# Substitutions at the interface between an antibody Fv and ArsD

The target was the arsenical resistance operon trans-acting repressor ArsD of Desulfocurvibacter africanus: MPNVIIDLYIPHASCPCSPARNDPKADRFNTLLLDLKEQRPGLAYRVFALNTHFAMFKTNLQVAAVLRDEGHDALPLIFVEGELRFKGSYPVREELEAVLNERENTGRLGA

The starting binder was an antibody Fv: VH: QVQLQQSGAELVRPGTSVKISCKASGYTFTGSEIGWVKQRPGHGLEWIGDILTYNGYTNYNEKFKGKATLTADTSSSTAYMQLSSLTSEDSAVYFCATNIDDEIYWGQGTTLTVSS VL: DIQMTQSSSSFSVSLGDRTTITCKASEDISNKLAWFQQKPGNAPRLLISGASSLQTGVPSRFSGSGSGKDYTLSITSLQTEDVATYYCQQYYSNVPTFGGGTKLEIK

Folding the sequences together gives this model.
């Protein structure tokens, strides 16, 4: 079945030379995504970190342009079905759900 | 071709400070971290800390807080580690490293000898 | 800190044989486990991350396995260029830590 896909671009992920940072706002958002995935069977998400997915930041021209023009303070970048919907901060549940409900209403993408 | 080039070997006296450099090339410096590792014979490998080069935020092994200070200069694509109040316990090879995609790139190592 | 234990400090192994190197963590590290190879005078080289993900350019005779606290590096058909010291490292916690190393020698 087609899914609604959320793409999340962040500045850093854990790796052998650099452990994960404590980031409560990111942690709350990850919890939100896990909750939404359980509630919405068609929801999927992918996470790209600048250090571990460097090529993705270059090949996504919209991401590359935002970083060139606004710098790293523009992260996180959050795309829903390829459209950039949130930039520079993590949305709260109501904001993200509004975007997800908008797509159900306009596109019948879940059917 | 990603490269990390470290400054040369140092011979110093106890109680002094030293600053080791790690110059990056072949990638966007602000796109990754620089981590630092200590190696002494018989003590294996110890992670010292890392720095996120885009914002300067550091994370330290508690054992090295007060000993090591990590900085980065984005204009020269160079990371630095300063070691203070040197003792013979600080004699070691020090490596910088970065992660780009699924690869780790290492500097060649800097030998520090602390001798009276 | 999470303690990483490699039970053997050295092995002597015949050319062409299979060998395994074990690594035990003091607590569950959720497969955030790396294996490094180091030859004298060189920086460490990443072989495996995520417990089992083989790095580009590493020969397929190397493999990693394990979960929880217990992890293994396997080398099939040992070659002369595999003479080195092998370290495990956890990067699960805020302080990555290494095992003490296992030196692999050819008989």
């Amino acid at each position: 079945m087609p899914n609604v896909i959320i793409d999340l671009y962040i500045p850093h992920a854990s790796c052998p030379c650099s452990p994960a940072r404590n980031d409560p706002k990111a942690d709350r958002f990850n919890t939100l995504l896990l909750d939404l995935k359980e509630q919405r069977p068609g929801l999927a998400y992918r996470v790209f970190a600048l250090n571990t997915h460097f090529a993705m930041f270059k090949t996504n021209l919209q991401v590359a342009a935002v970083l060139r023009d606004e710098g790293h303070d523009a992260l996180p970048l959050i795309f829903v079905e390829g459209e950039l919907r949130f930039k520079g901060s993590y949305p709260v549940r109501e904001e993200l759900e509004a975007v997800l409900n908008e797509r159900e209403n306009t596109g019948r993408l879940g059917a | 071709q990603v490269q990390l080039q470290q400054s040369g070997a140092e011979l110093v006296r106890p109680g002094t400070s030293v600053k080791i450099s790690c110059k990056a090339s072949g990638y966007t410096f602000t796109g990754s971290e620089i981590g630092w590792v200590k190696q002494r014979p018989g003590h294996g490998l110890e992670w010292i800390g890392d720095i996120l080069t885009y914002n300067g935020y550091t994370n330290y092994n508690e054992k090295f807080k007060g000993k090591a200070t990590l900085t980065a200069d984005t204009s020269s694509s160079t990371a630095y580690m300063q070691l203070s109040s040197l003792t013979s316990e600080d004699s070691a090879v020090y490596f910088c490293a970065t992660n780009i995609d699924d690869e780790i790139y290492w500097g060649q190592g800097t030998t520090l000898t602390v001798s009276s | 800190d999470i303690q990483m234990t490699q039970s053997s400090s050295s092995f002597s192994v015949s050319l062409g044989d299979r060998t395994t190197i074990t690594c035990k963590a003091s607590e569950d590290i959720s497969n955030k486990l790396a294996w490094f190879q180091q030859k004298p005078g060189n920086a460490p080289r990443l072989l495996i991350s995520g417990a089992s993900s083989l790095q580009t350019g590493v020969p397929s005779r190397f493999s990693g396995s394990g979960s929880g606290k217990d992890y293994t590096l396997s080398i099939t058909s040992l070659q002369t260029e595999d003479v080195a010291t092998y370290y495990c490292q956890q990067y699960y916690s805020n302080v990555p830590t290494f095992g003490g190393g296992t030196k692999l020698e050819i008989k």

The site combined a target loop, running from P11 to N22, with a partly helical patch including L50, N51, F54, K58 and H72. Binder residues are marked HC (heavy chain) or LC (light chain) and numbered sequentially along each chain; unmarked residues belong to the target. Every structure and binding outcome described here came from computation rather than experiment. Each round modified the best design so far, called the parent.

## 1. HC I51V and HC Y57R

Both original CDR-H2 residues only grazed target R21. The predicted effect of the pair on binding was neutral, and the parent was kept. The valine and arginine remained just as peripheral, which probably explained the tolerance.

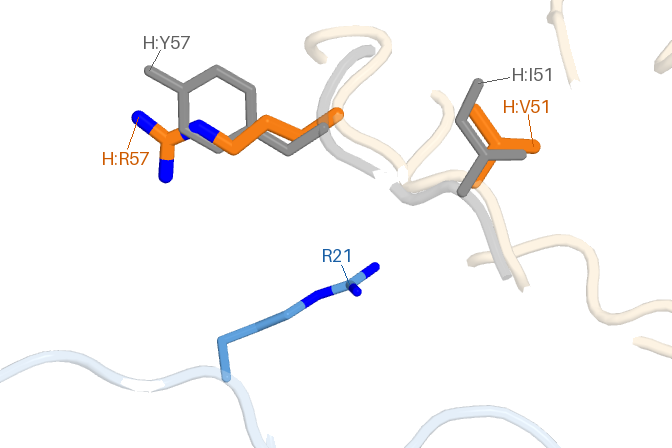
HC I51V and HC Y57R beside target R21, with old side chains in gray, new ones in orange and the target in blue. Only one of the repeated predictions is pictured each time, with dashes for its possible hydrogen bonds; the text counts only contacts that most of the models share.

## 2. HC G31P and HC N59I

HC G31 in CDR-H1 lay at the fringe of target L50, N51, F54 and H72, while HC N59 in CDR-H2 brushed P19 and R21. Following these substitutions, the complex showed impaired predicted binding, and both were discarded. No reliable pose emerged. Proline may have distorted the loop, but its effect could not be separated from that of the isoleucine.

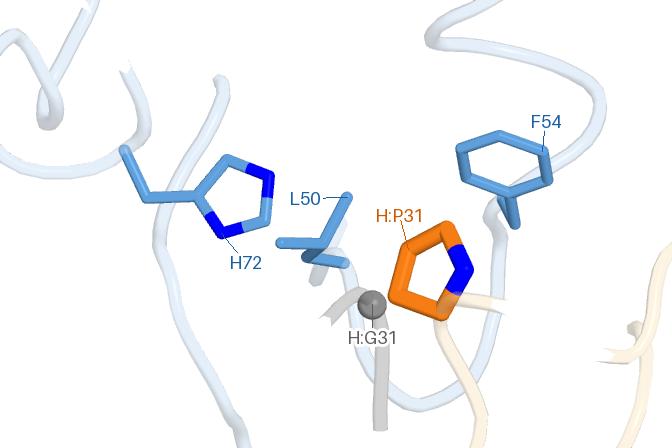
HC G31P with target L50, F54 and H72.

## 3. HC L52I

HC L52 in CDR-H2 rested against target H12 and R21. Under this substitution, the modelled interface became neither stronger nor weaker, so leucine stayed. Isoleucine kept both partners, suggesting that either hydrophobic shape fitted. A new backbone hydrogen bond from LC Y91 to target S14 brought no evident advantage.

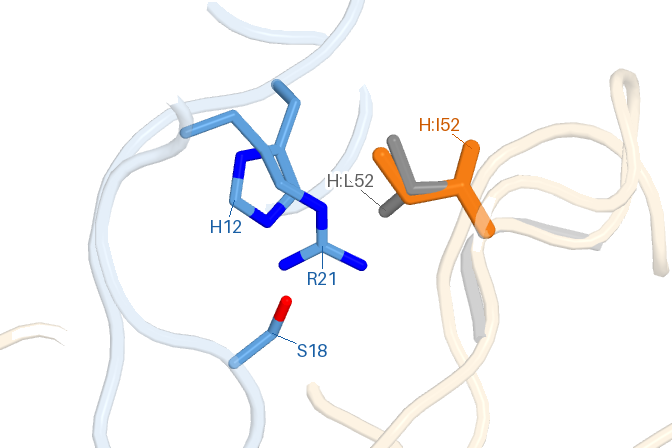
HC L52I with target H12, S18 and R21.

## 4. HC Y54G

The ring of HC Y54 in CDR-H2 lay against target P11 and H72. Replacing it with glycine yielded a binder predicted to be looser, which was set aside. The complex could not be modelled with confidence. Lost ring packing, a more flexible backbone, or both could have been responsible.

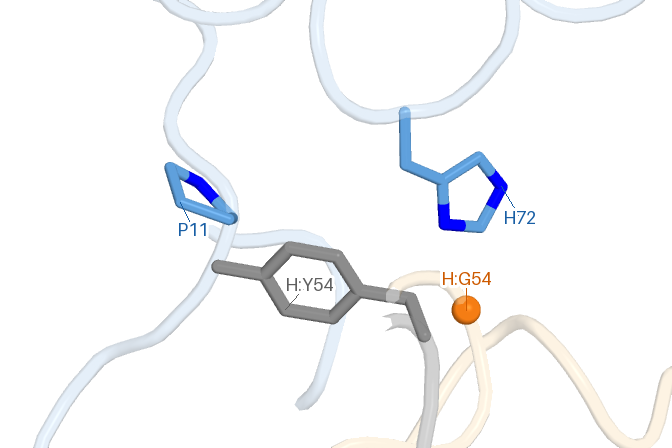
HC Y54G with target P11 and H72.

## 5. HC G31Y

Lacking a side chain, HC G31 made only glancing contact with target L50, N51, F54 and H72. The computed effect of tyrosine on binding was positive, and this design became the parent. The new side chain packed against L50, F54, L67 and H72, apparently covering a largely hydrophobic surface that glycine had left open.

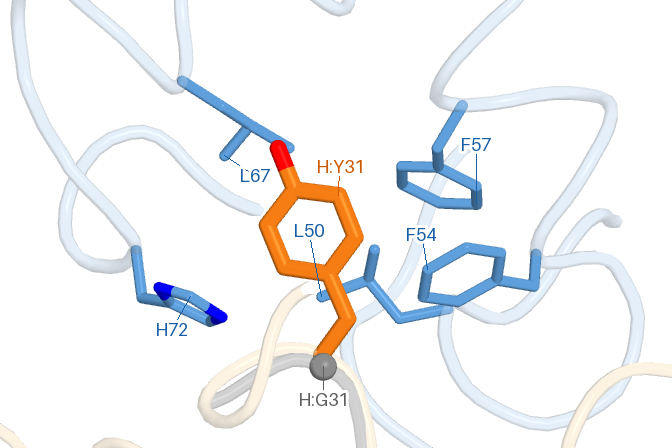
HC G31Y with target L50, F54, F57, L67 and H72.

## 6. HC I100V and LC N94Q

HC I100 in CDR-H3 leaned on target F54, and LC N94 in CDR-L3 skimmed P19. Following the substitutions, the complex showed improved predicted binding, and both were carried forward.

Valine retained F54, while the longer glutamine lightly touched the stretch from P19 to N22. HC Y31 gained packing with K58 and HC S32 with F54, although HC T28 lost its F54 contact. The smaller valine may have let CDR-H1 settle against the helix, but neither substitution was tested alone.

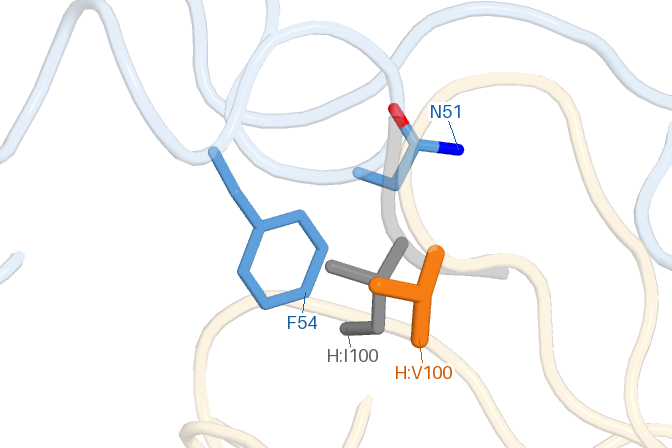
HC I100V with target N51 and F54.

## 7. HC E33F and HC N99L

HC E33 in CDR-H1 contacted target C17 and S18 and hydrogen-bonded to N51. HC N99 in CDR-H3 touched C15 and bonded to the N51 backbone. With both replaced, the predicted interface was about as strong as before, and the parent stood.

Phenylalanine packed against H12, C15, C17 and S18, and leucine against C15, N51 and T52. HC D102 gained a backbone bond with T52, but HC Y31 and HC S32 lost some packing. The added contacts seemed to offset these losses and the missing bonds to N51.

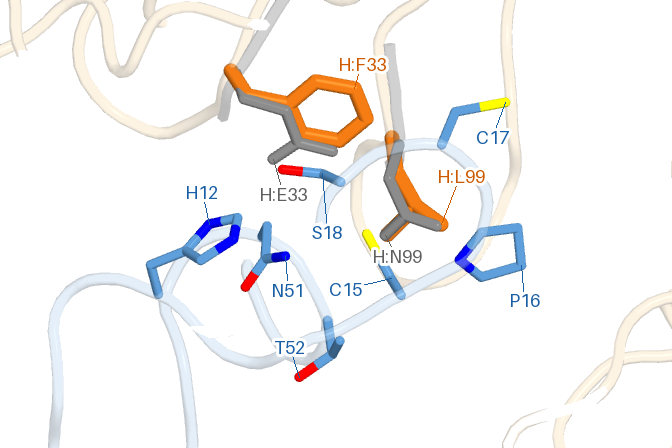
HC E33F and HC N99L with target H12, C15 to S18, N51 and T52.

## 8. HC S32K and HC N99I

HC S32 in CDR-H1 sat against target N51 and F54, while HC N99 bridged C15 and the N51 backbone. Applied together, the substitutions yielded a far looser predicted binder and were rejected.

Lysine touched N51 and bonded to the L50 backbone, and isoleucine met C15 and T52. However, HC Y27 lost F54, and the hydrogen bonds from HC T28 to K58 and HC T30 to H72 disappeared. The bulky lysine plausibly displaced CDR-H1, though the branched isoleucine may also have contributed.

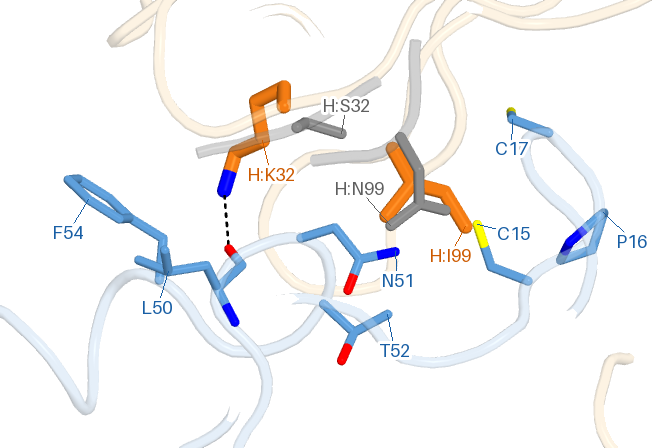
HC S32K and HC N99I with target C15 to C17, L50 to T52 and F54.

## 9. LC K32R

LC K32 in CDR-L1 scarcely reached target S14. The effect of arginine on modelled binding was neutral, and lysine was retained. With the same charge and an equally faint contact, the substitution probably altered little that the target encountered.

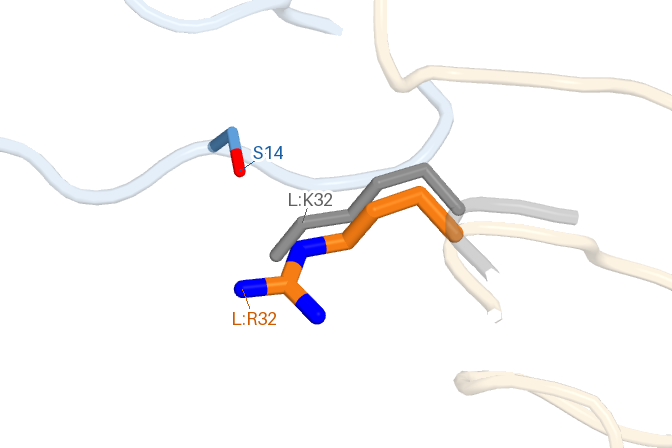
LC K32R with target S14.

## 10. HC Y54N and HC D101F

HC Y54 covered target P11 and H72. HC D101 in CDR-H3 packed against F54, hydrogen-bonded to its backbone, and paired backbone to backbone with N51. Following the substitutions, predicted binding was severely impaired, and neither was kept.

No dependable structure was available to explain the loss. Removing the tyrosine ring had already been costly in round 4, and phenylalanine could not reproduce any side-chain hydrogen bonding by aspartate, so both changes were plausible causes.

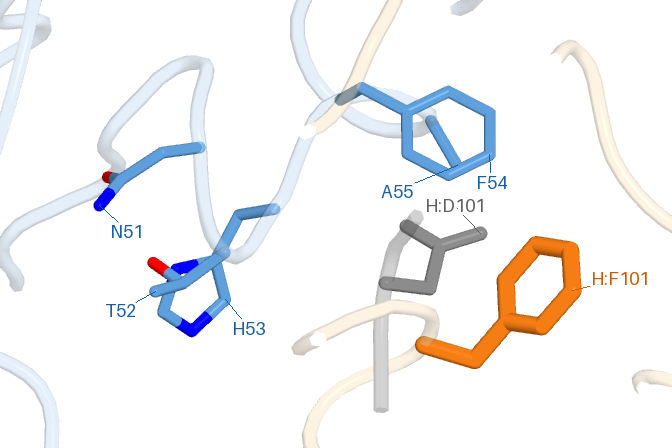
HC D101F with target N51 to A55.

## 11. HC Y31I and HC Y57F

In the parent, HC Y31 contacted target L50, F54, F57, K58 and H72 and shared a backbone bond with N51. HC Y57 bonded through its backbone to R21. Under these substitutions, the computed interface became weaker, so the parent remained.

Isoleucine reached only L50 and F54, neighbouring CDR-H1 contacts fell away, and phenylalanine merely grazed R21. A short hydrophobic side chain seemed unable to span the helical patch.

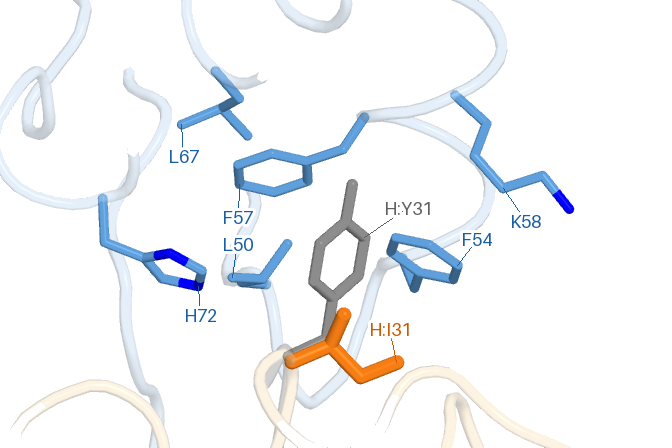
HC Y31I with target L50, F54, F57, K58, L67 and H72.

## 12. HC Y57F

HC Y57, with its backbone bond to target R21, was next changed alone. This yielded a binder predicted to be about equivalent to the parent, which was kept. The bond gave way to a marginal contact, suggesting that it was dispensable and that HC Y31I had caused the decline in round 11.

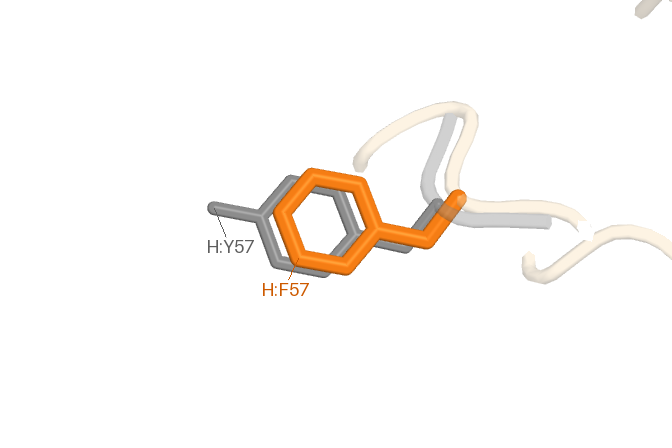
HC Y57F, with no target residue near enough to be drawn.

## 13. HC Y31G and HC E33F

HC Y31 spanned the helical patch, and HC E33 contacted target C17, S18 and N51. The predicted effect of the pair on binding was negative, and it was dropped.

Glycine only brushed L50 and N51, and HC Y27, HC T28 and HC S32 lost contacts with the helix. Phenylalanine packed against C15, C17 and S18, and other binder residues gained contacts with P16 and C17. Given rounds 5 and 7, the missing tyrosine was the likelier cause.

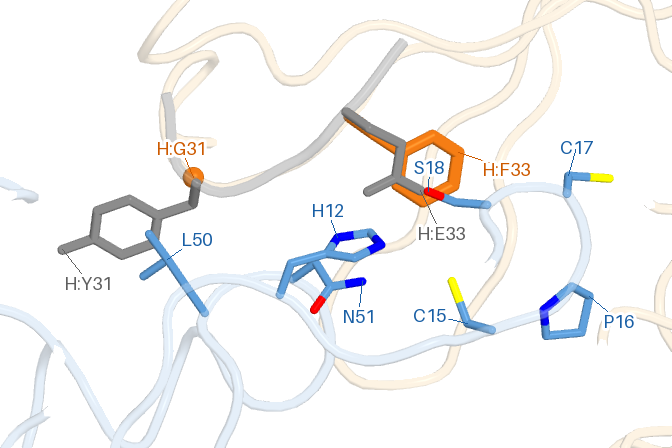
HC Y31G and HC E33F with target H12, C15 to S18, L50 and N51.

## 14. HC N99Q

HC N99 touched target C15 and hydrogen-bonded to the N51 backbone. With glutamine, the modelled interface grew neither stronger nor weaker, and asparagine stayed. The longer amide lost the bond but packed against C15, N51 and T52, an apparently even exchange.

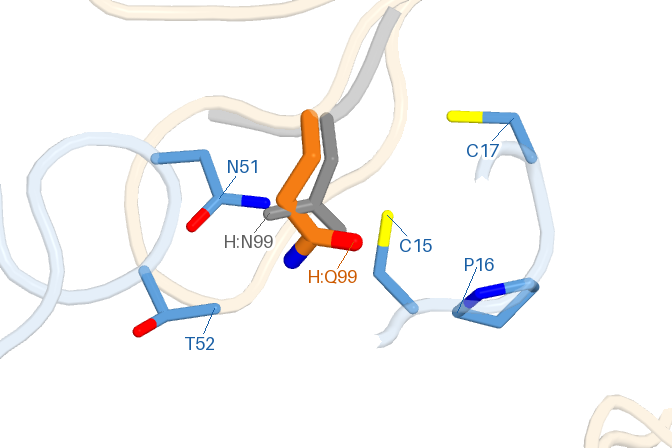
HC N99Q with target C15 to C17, N51 and T52.

## 15. HC E33A and LC P96A

HC E33 lay against target C17 and S18 and bonded to N51, while LC P96 in CDR-L3 rested on P19. Together, the alanines yielded a tighter predicted binder and were adopted.

HC A33 hardly reached S18, and LC A96 kept P19. LC Y91 gained packing with P19, and LC Q94 with R21 and N22, while HC Y31 lost H72. Removing a charge that was costly to bury, or freeing CDR-L3 from proline, may have helped; their contributions were not separated.

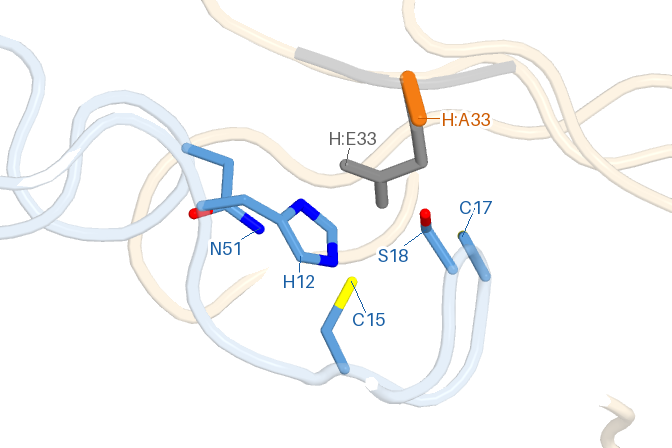
HC E33A with target H12, C15, C17, S18 and N51.

## The final design and the target's preferences

The best design carried HC G31Y, HC E33A, HC I100V, LC N94Q and LC P96A: VH: QVQLQQSGAELVRPGTSVKISCKASGYTFTYSAIGWVKQRPGHGLEWIGDILTYNGYTNYNEKFKGKATLTADTSSSTAYMQLSSLTSEDSAVYFCATNVDDEIYWGQGTTLTVSS VL: DIQMTQSSSSFSVSLGDRTTITCKASEDISNKLAWFQQKPGNAPRLLISGASSLQTGVPSRFSGSGSGKDYTLSITSLQTEDVATYYCQQYYSQVATFGGGTKLEIK

It was predicted to bind far better than the starting Fv, with moderate confidence in the modelled interface.

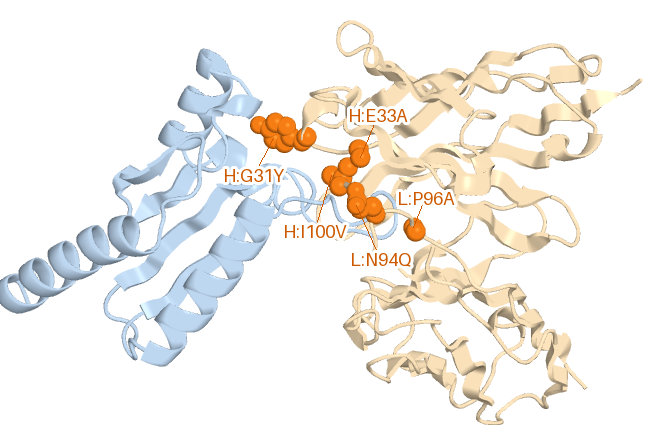
The final complex, with the target in pale blue, the binder in pale orange and substituted side chains as orange spheres.

On the helical patch, the predictions favored a large aromatic side chain, HC Y31, over target L50, F54, F57 and K58, with the ring of HC Y54 against P11 and H72. Small HC S32, compact HC V100 and hydrogen-bonding HC D101 surrounded target F54, although each was varied only alongside another position.

Along the target loop, LC A34, LC F36, LC Q89, LC Y91 and HC I104 enclosed P16, HC W47 held C17 and P19, and HC D50 formed a salt bridge with R21; none was varied. The predictions favored HC A33 and LC A96 as a pair, with LC Q94 reaching R21 and N22, and tolerated conservative changes at HC L52, HC Y57, HC N99 and LC K32. They disfavored shrinking HC Y31 or HC Y54 and, most strongly, the combinations that introduced bulky residues in place of HC S32 or HC D101.